User: The target is a Bacillales protein, microcin J25-processing protein McjB C-terminal domain-containing protein: MVLILQKVKTLVSLDSRKRKMLNEAFFYLAWARILKIIPFKKLAPSLGIQMEETTLENIRENRETLQNVSDVIHIMSIYTFWESQCLVKAIAGMKMLQKRRIESTLYFGTAKDEEGKMIAHAWLRSGAFYVTGVEGMEKFTVVTKFANRIIDKEIRGNNDENQ

The starting nanobody, numbered sequentially like the target, is: QVQLVESGGGLVQPRGSLRLSCAASGFTVNYHEMSWYRQAPGKEREMVSTIYGPSGRTNYSDSVKGRFTISRDNAKNTVYLHMNSLKPEDTAVYYCNAWIPRSDPWGQGTQVTVSS

Folding the sequences together gives this model.
Amino acid sequence: MVLILQKVKTLVSLDSRKRKMLNEAFFYLAWARILKIIPFKKLAPSLGIQMEETTLENIRENRETLQNVSDVIHIMSIYTFWESQCLVKAIAGMKMLQKRRIESTLYFGTAKDEEGKMIAHAWLRSGAFYVTGVEGMEKFTVVTKFANRIIDKEIRGNNDENQ
Amino acid sequence: QVQLVESGGGLVQPRGSLRLSCAASGFTVNYHEMSWYRQAPGKEREMVSTIYGPSGRTNYSDSVKGRFTISRDNAKNTVYLHMNSLKPEDTAVYYCNAWIPRSDPWGQGTQVTVSS
Repeated sequence: MVLILQKVKTLVSLDSRKRKMLNEAFFYLAWARILKIIPFKKLAPSLGIQMEETTLENIRENRETLQNVSDVIHIMSIYTFWESQCLVKAIAGMKMLQKRRIESTLYFGTAKDEEGKMIAHAWLRSGAFYVTGVEGMEKFTVVTKFANRIIDKEIRGNNDENQ
Repeated sequence: QVQLVESGGGLVQPRGSLRLSCAASGFTVNYHEMSWYRQAPGKEREMVSTIYGPSGRTNYSDSVKGRFTISRDNAKNTVYLHMNSLKPEDTAVYYCNAWIPRSDPWGQGTQVTVSS
């Protein structure tokens, strides 16, 4: 039943707004995959403020947007030619939220599998909503996290106008 | 796959107590915003209480503040609504809701009736 409802939501997402968001998810997933080529030390500043978290409070006005971003990242990651890793999905989600001026926290964690080998996972949160990577995240220990806060460039940009 | 099942409703006298349970499957309750809503006959569904994901912060409607307590038990993957000092105005069908990715699950509801 739930899978059927999700398929119906996917079909509805073919309207113009959802189609634009799917295209956006495609490009951000591709962009995030390219970003993984650079050393993590260079990538990390673009993810936000290290070892900080954004608010855990939900903003009612953001609910639909958060759900849509999560949906389109999920859909696109299933249907693209390439496999999108958890970090790629988290970065793509973060960028889509940043464009919409919604803050988020990206987490990176490790755990050991059944054979004792170290495994890693990344996930993205905005408010109390886990946009990407929520499945299984509870078994991972957070190693680092990044708060992507919305910087008011308009206030900074006003310096140019007033100064 | 994602499912919420409410239980614990029933008939109770004024100033009595009840504990409602919301058992979840397909996701982990402690990572998500979980809410209790209620709908009295002829009225719109209204928020009663919310427990916010990892923070565990709680919020209550003014009509139930001080009388109701929302809590959760991670081991049982269950959210509770502890209702004390019940009034006839609390008579309603109580629903559990979760805000999770790709779903908006609601339970079928459990009836609470407060009458002398």

Reply: Nothing here is measured; all structures and effects on binding are model predictions.

User: The first mutant changes the binder's proline 54 to arginine. This CDR2 proline only grazes target Tyr130. What is the effect on binding?

Reply: Positive, by prediction, so this mutant becomes the reference. Arg54 forms a salt bridge with target Glu53, lies against Leu56 and hydrogen-bonds to Tyr107. These gains probably outweigh repulsion from the target's nearby Arg125.

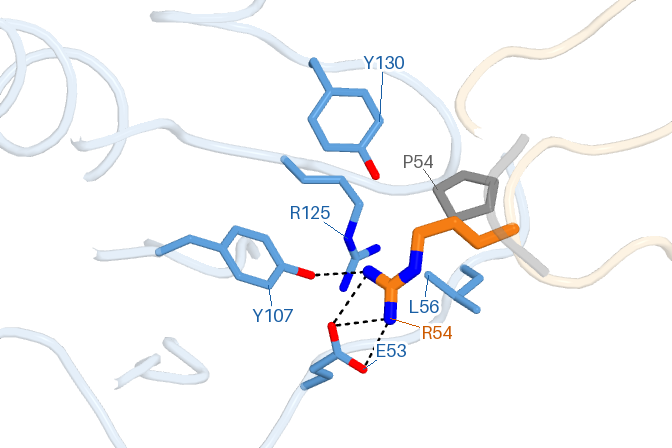
Proline 54 (gray) to arginine (orange), with target Glu53, Leu56, Tyr107, Arg125 and Tyr130 in blue. In every panel, a dashed line is a polar contact in that particular model; the description keeps to bonds found in a majority of the models.

User: Next come tyrosine 52 to phenylalanine, arginine 57 to lysine and tryptophan 99 to phenylalanine. Tyr52 brushes target Glu57 and Asn58, and Arg57 salt-bridges that glutamate. In CDR3, Trp99 contacts target Asn58, Arg63 and Phe129 and hydrogen-bonds to Gln67. Is this bad news for binding?

Reply: No, the prediction is good news, and all three join the reference. Phe52 rests on target Glu57, and Lys57 keeps the bridge. Phe99 retains the tryptophan's neighbours, while target Gln67 now hydrogen-bonds to the binder's backbone at 100, 102 and 103. The smaller ring may let CDR3 settle closer, but no single mutation can be credited.

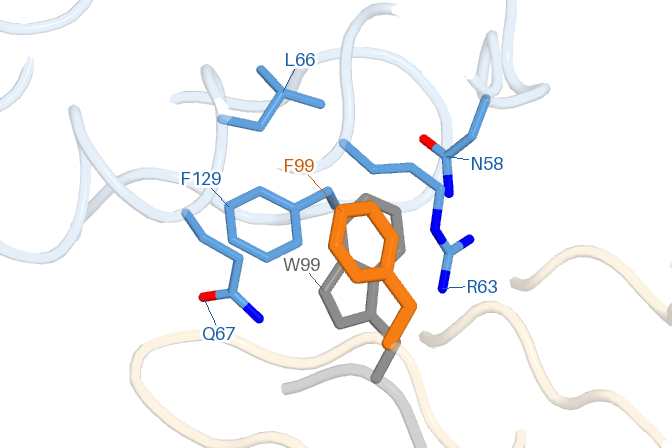
Tryptophan 99 to phenylalanine, with target Asn58, Arg63, Leu66, Gln67 and Phe129.

User: Does changing lysine 57 to histidine, at that bridge to target Glu57, give tighter binding than the reference?

Reply: No, predicted binding is far weaker, and the reference stands. The model finds no reliable placement for this mutant. Histidine is shorter and mostly uncharged, so it probably partners the glutamate poorly.

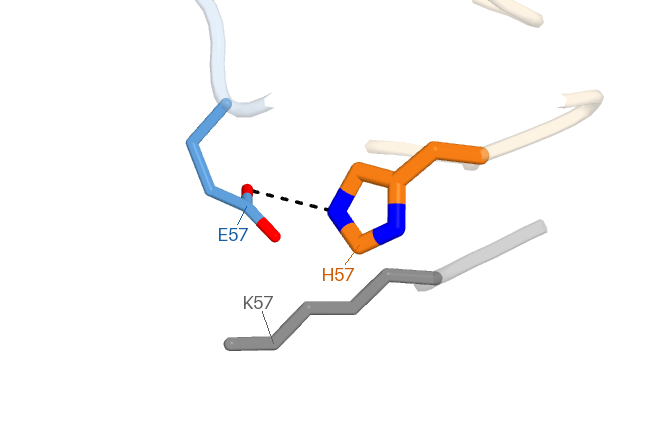
Lysine 57 to histidine, with target Glu57.

User: In CDR1, Tyr31 lies against target Tyr130, Met137 and Glu138. Would you keep or drop tyrosine 31 to leucine?

Reply: Keep it; modelled binding improves, making this the reference. Of those partners, Leu31 retains only Glu138. Elsewhere, binder Ser55 and Asn97 gain hydrogen bonds to target Glu57 and Arg63 respectively, while Lys57 loses its salt bridge. The smaller side chain may allow the binder to sit differently.

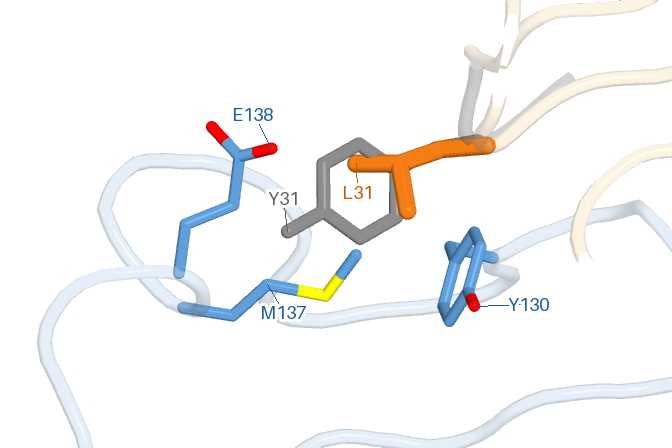
Tyrosine 31 to leucine, with target Tyr130, Met137 and Glu138.

User: Should the combination of asparagine 30 to arginine and aspartate 104 to alanine be avoided? Neither original residue touches the target consistently.

Reply: No, it boosts predicted binding, and both mutations carry forward. Arg30 just reaches target Glu138, and Ala104 makes no lasting contact. Binder His32 now meets target Tyr130, while Arg102 loses its backbone bond to target Gln67. A more positive binder may suit this glutamate-rich site, though the contacts offer no clear explanation.

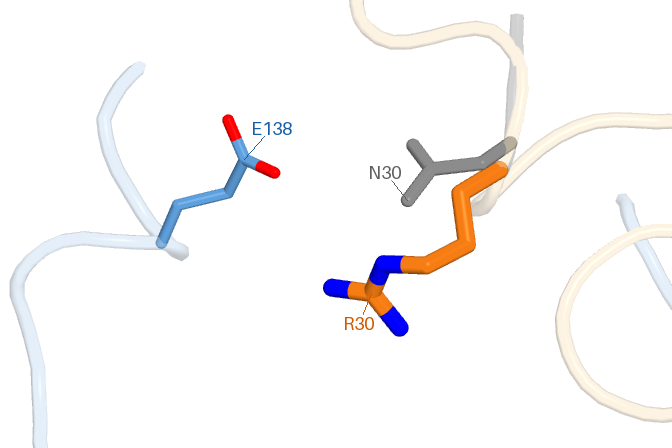
Asparagine 30 to arginine, with target Glu138.

User: Binder Gly53 lightly touches target Ala128. Which way does glycine 53 to aspartate shift affinity?

Reply: Downward; predicted affinity falls steeply. Asp53 contacts target Ala128 and hydrogen-bonds to Tyr130, but neighbouring binder Arg54 loses its hold on target Glu53 and Leu56. Making room for a side chain seems to displace CDR2.

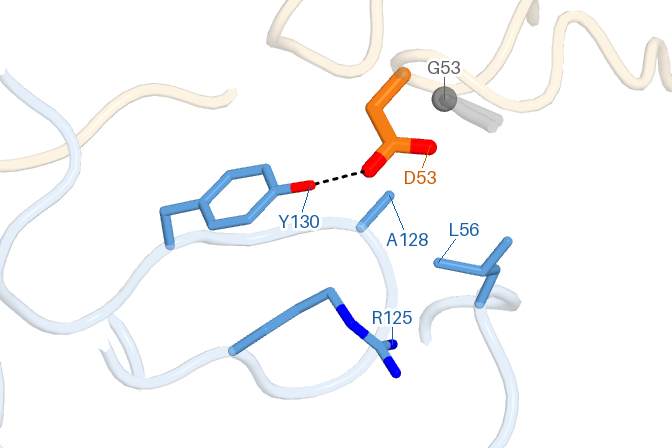
Glycine 53 to aspartate, with target Leu56, Arg125, Ala128 and Tyr130.

User: In the reference, Leu31 touches target Glu138, Phe52 meets target Glu57 and Asn58, and Phe99 sits against target Arg63, Leu66 and Phe129. What is the joint effect of leucine 31 to tryptophan, phenylalanine 52 to isoleucine and phenylalanine 99 to arginine?

Reply: Strongly negative in the prediction, with no trustworthy structure to inspect. Arg99 would bring positive charge near target Arg63, but either other mutation could also be responsible.

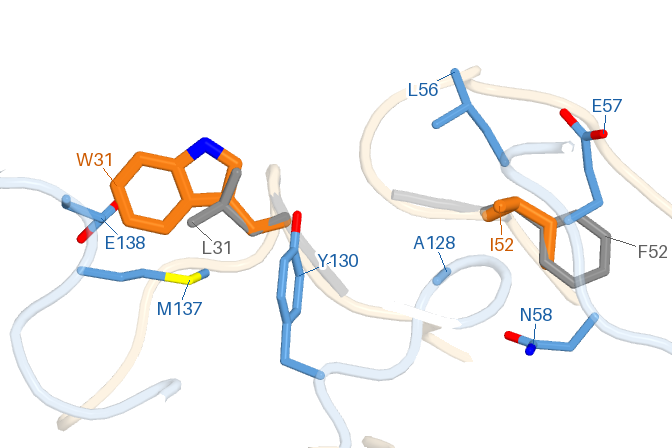
Leucine 31 to tryptophan and phenylalanine 52 to isoleucine, overlaid on the reference pose, with target Glu57, Asn58, Tyr130 and Glu138.

User: Binder Asn97 now only skims target Arg63. Is asparagine 97 to leucine bad news when paired with phenylalanine 52 to serine, beside target Glu57 and Asn58?

Reply: Yes, computed binding weakens. Ser52 hydrogen-bonds to target Glu57, and Leu97 has no stable target partner. The new bond may not repay the lost aromatic packing, although the two mutations cannot be separated here.

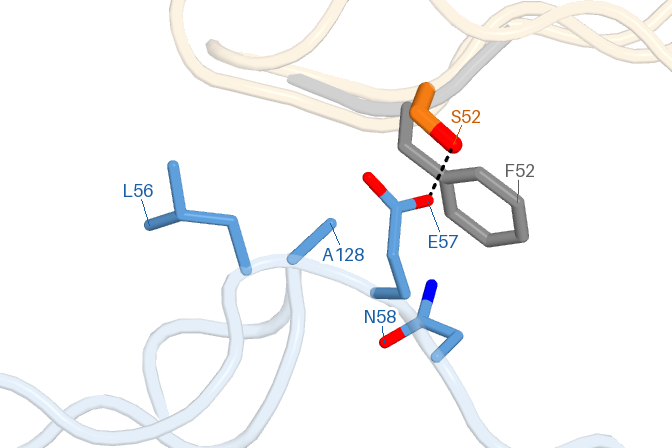
Phenylalanine 52 to serine, with target Leu56, Glu57, Asn58 and Ala128.

User: Pro101 in CDR3 rests on target Phe129 and Val134. Does proline 101 to asparagine bind more tightly than the reference?

Reply: No, it is predicted to bind less tightly. Asn101 keeps Phe129 but loses Val134, and the binder's framework Tyr37 loses its hydrogen bond to target Arg60. A rigid, nonpolar ring probably suits this hydrophobic patch better than an amide.

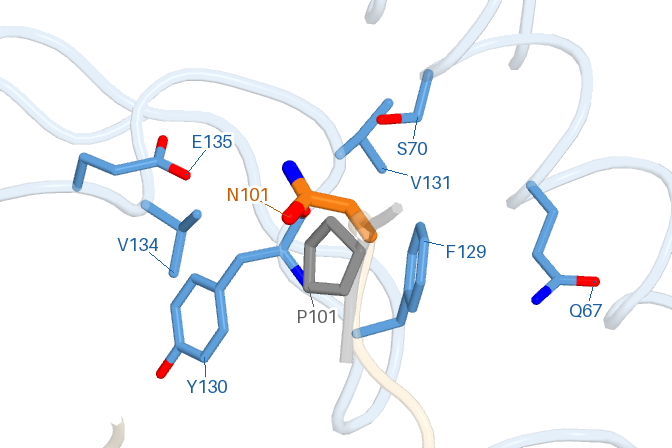
Proline 101 to asparagine, with target residues including Phe129 and Val134.

User: Would you keep histidine 32 to tryptophan, phenylalanine 52 to serine and phenylalanine 99 to valine together? His32 touches target Tyr130, Phe52 covers target Glu57 and Asn58, and Phe99 meets target Arg63, Leu66 and Phe129.

Reply: Drop them; modelled binding suffers badly. No convincing complex emerges. Removing two packing rings while enlarging residue 32 could spoil the fit, but each mutation's share is unknown.

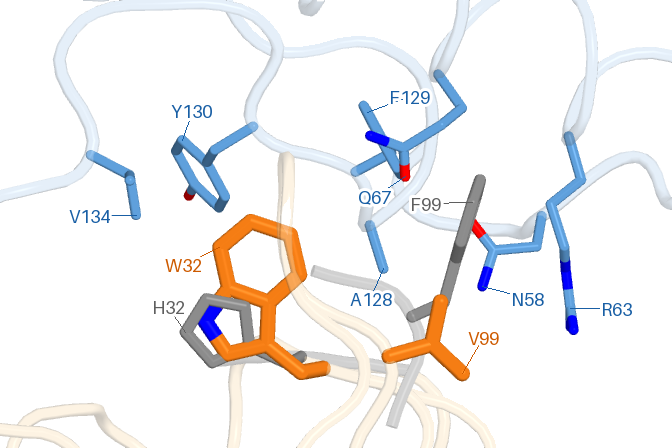
Phenylalanine 99 to valine and histidine 32 to tryptophan, with target residues including Arg63, Phe129 and Tyr130.

User: Should glycine 53 to arginine be avoided, where the glycine grazes target Ala128?

Reply: Yes, predicted binding drops sharply, and the binder's placement is uncertain. Since both charges fare badly here, the likely problem is limited space or a backbone shape that needs glycine.

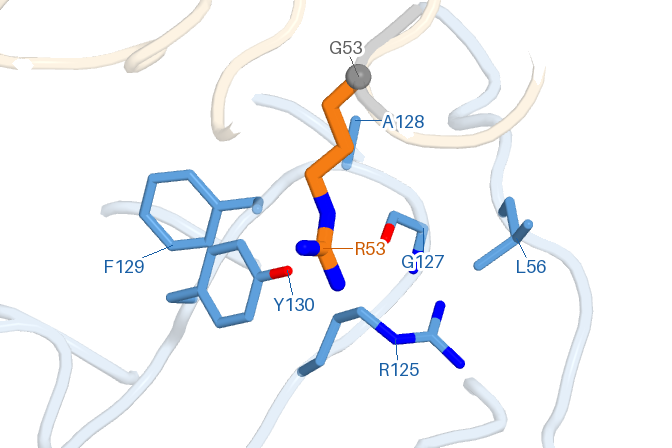
Glycine 53 to arginine, overlaid on the reference pose, with target Leu56, Arg125, Ala128 and Tyr130.

User: Binder Ser55 contacts target Leu56 and hydrogen-bonds to Glu57. In which direction does serine 55 to aspartate move affinity?

Reply: Downward; a large drop is expected. Asp55 still touches Leu56 but loses the hydrogen bond. A carboxylate cannot replace serine as a donor, and its charge is probably unwelcome near the glutamate.

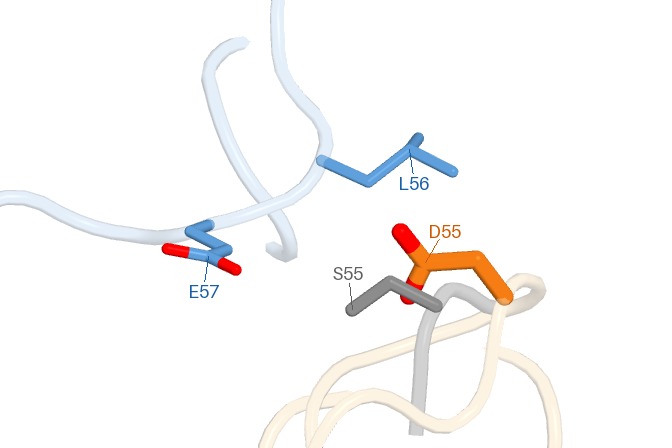
Serine 55 to aspartate, with target Leu56 and Glu57.

User: What is the effect of phenylalanine 99 to tyrosine, isoleucine 100 to leucine and proline 101 to isoleucine? Phe99 contacts target Arg63, Leu66 and Phe129, Ile100 brushes target Gln67 and Phe129, and Pro101 meets target Phe129 and Val134.

Reply: Very negative, according to the model, which cannot place this mutant reliably. The added hydroxyl or the loss of proline's rigidity might disturb CDR3, but neither is isolated.

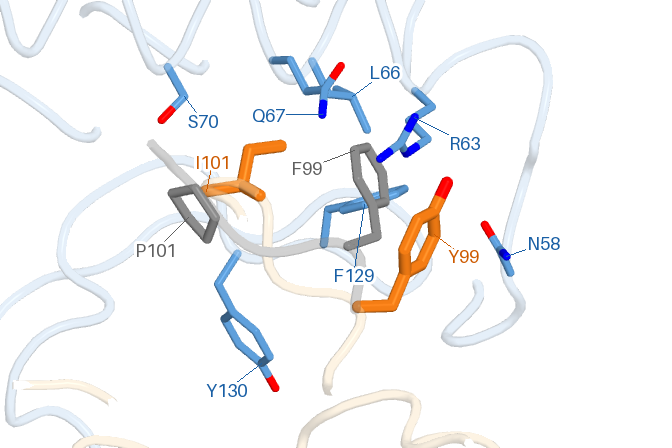
Phenylalanine 99 to tyrosine and proline 101 to isoleucine, with target Arg63, Leu66, Gln67 and Phe129.

User: Binder Leu31 leans on target Glu138, and binder Lys57 on target Glu57. Is leucine 31 to tyrosine with lysine 57 to glutamate bad news?

Reply: Yes, very bad news for predicted binding. Tyr31 regains target Tyr130 and Met137, but the new glutamate sits close to target Glu57, which loses its hydrogen bond to binder Ser55. Charge repulsion is a likely contributor, and undoing the earlier gain at 31 may add to it.

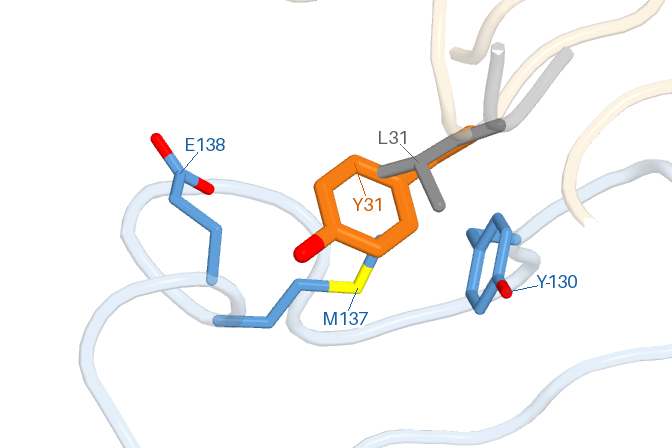
Leucine 31 to tyrosine, with target Tyr130, Met137 and Glu138.

User: Do serine 55 to valine, asparagine 97 to lysine and proline 101 to leucine together tighten binding? Ser55 engages target Leu56 and Glu57, Asn97 skims target Arg63, and Pro101 lies on target Phe129 and Val134.

Reply: No, computed binding is much weaker, with no dependable pose. Valine lacks serine's hydroxyl, lysine may repel Arg63, and leucine may loosen CDR3; any of these could matter.

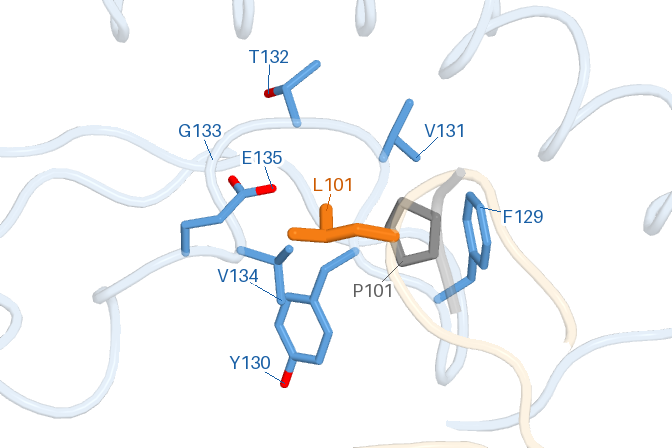
Proline 101 to leucine, overlaid on the reference pose, with target residues including Phe129 and Val134.

User: Which design is best overall?

Reply: The fifth mutant, carrying Arg30, Leu31, Phe52, Arg54, Lys57, Phe99 and Ala104. It is predicted to bind far better than the starting nanobody, with a confidently modelled interface.

Its sequence is: QVQLVESGGGLVQPRGSLRLSCAASGFTVRLHEMSWYRQAPGKEREMVSTIFGRSGKTNYSDSVKGRFTISRDNAKNTVYLHMNSLKPEDTAVYYCNAFIPRSAPWGQGTQVTVSS

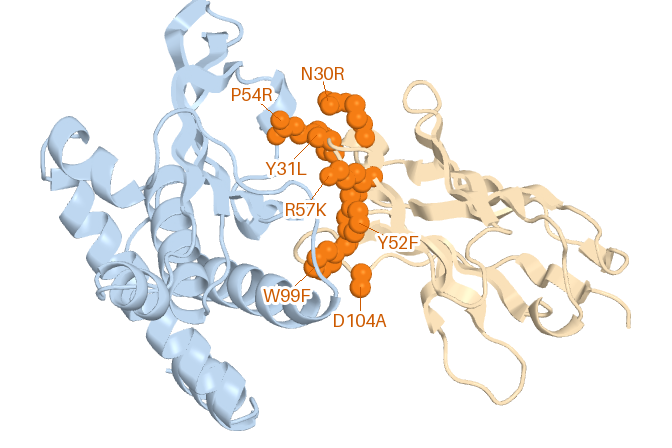
The final complex, with the target pale blue, the binder pale orange and the mutated side chains as orange spheres.

User: What does this target want from a binder?

Reply: The predictions favor a CDR2 that complements target Glu53, Leu56 and Glu57: a long, positive arginine at 54, a small hydrogen-bond donor at 55, a positive residue at 57 and probably an aromatic ring at 52. In CDR3, they favor nonpolar Phe99 and Pro101 against target Leu66, Phe129 and Val134. In CDR1, leucine is preferred to tyrosine at 31.

Binder Glu33 and Arg102 also form modelled salt bridges with target Arg63 and Glu135, and binder Thr28 and Tyr37 hydrogen-bond to target Glu138 and Arg60, though no mutant tests these positions.

The predictions argue against acidic residues at binder positions 53, 55 and 57, histidine at 57, and replacing Gly53 or Pro101.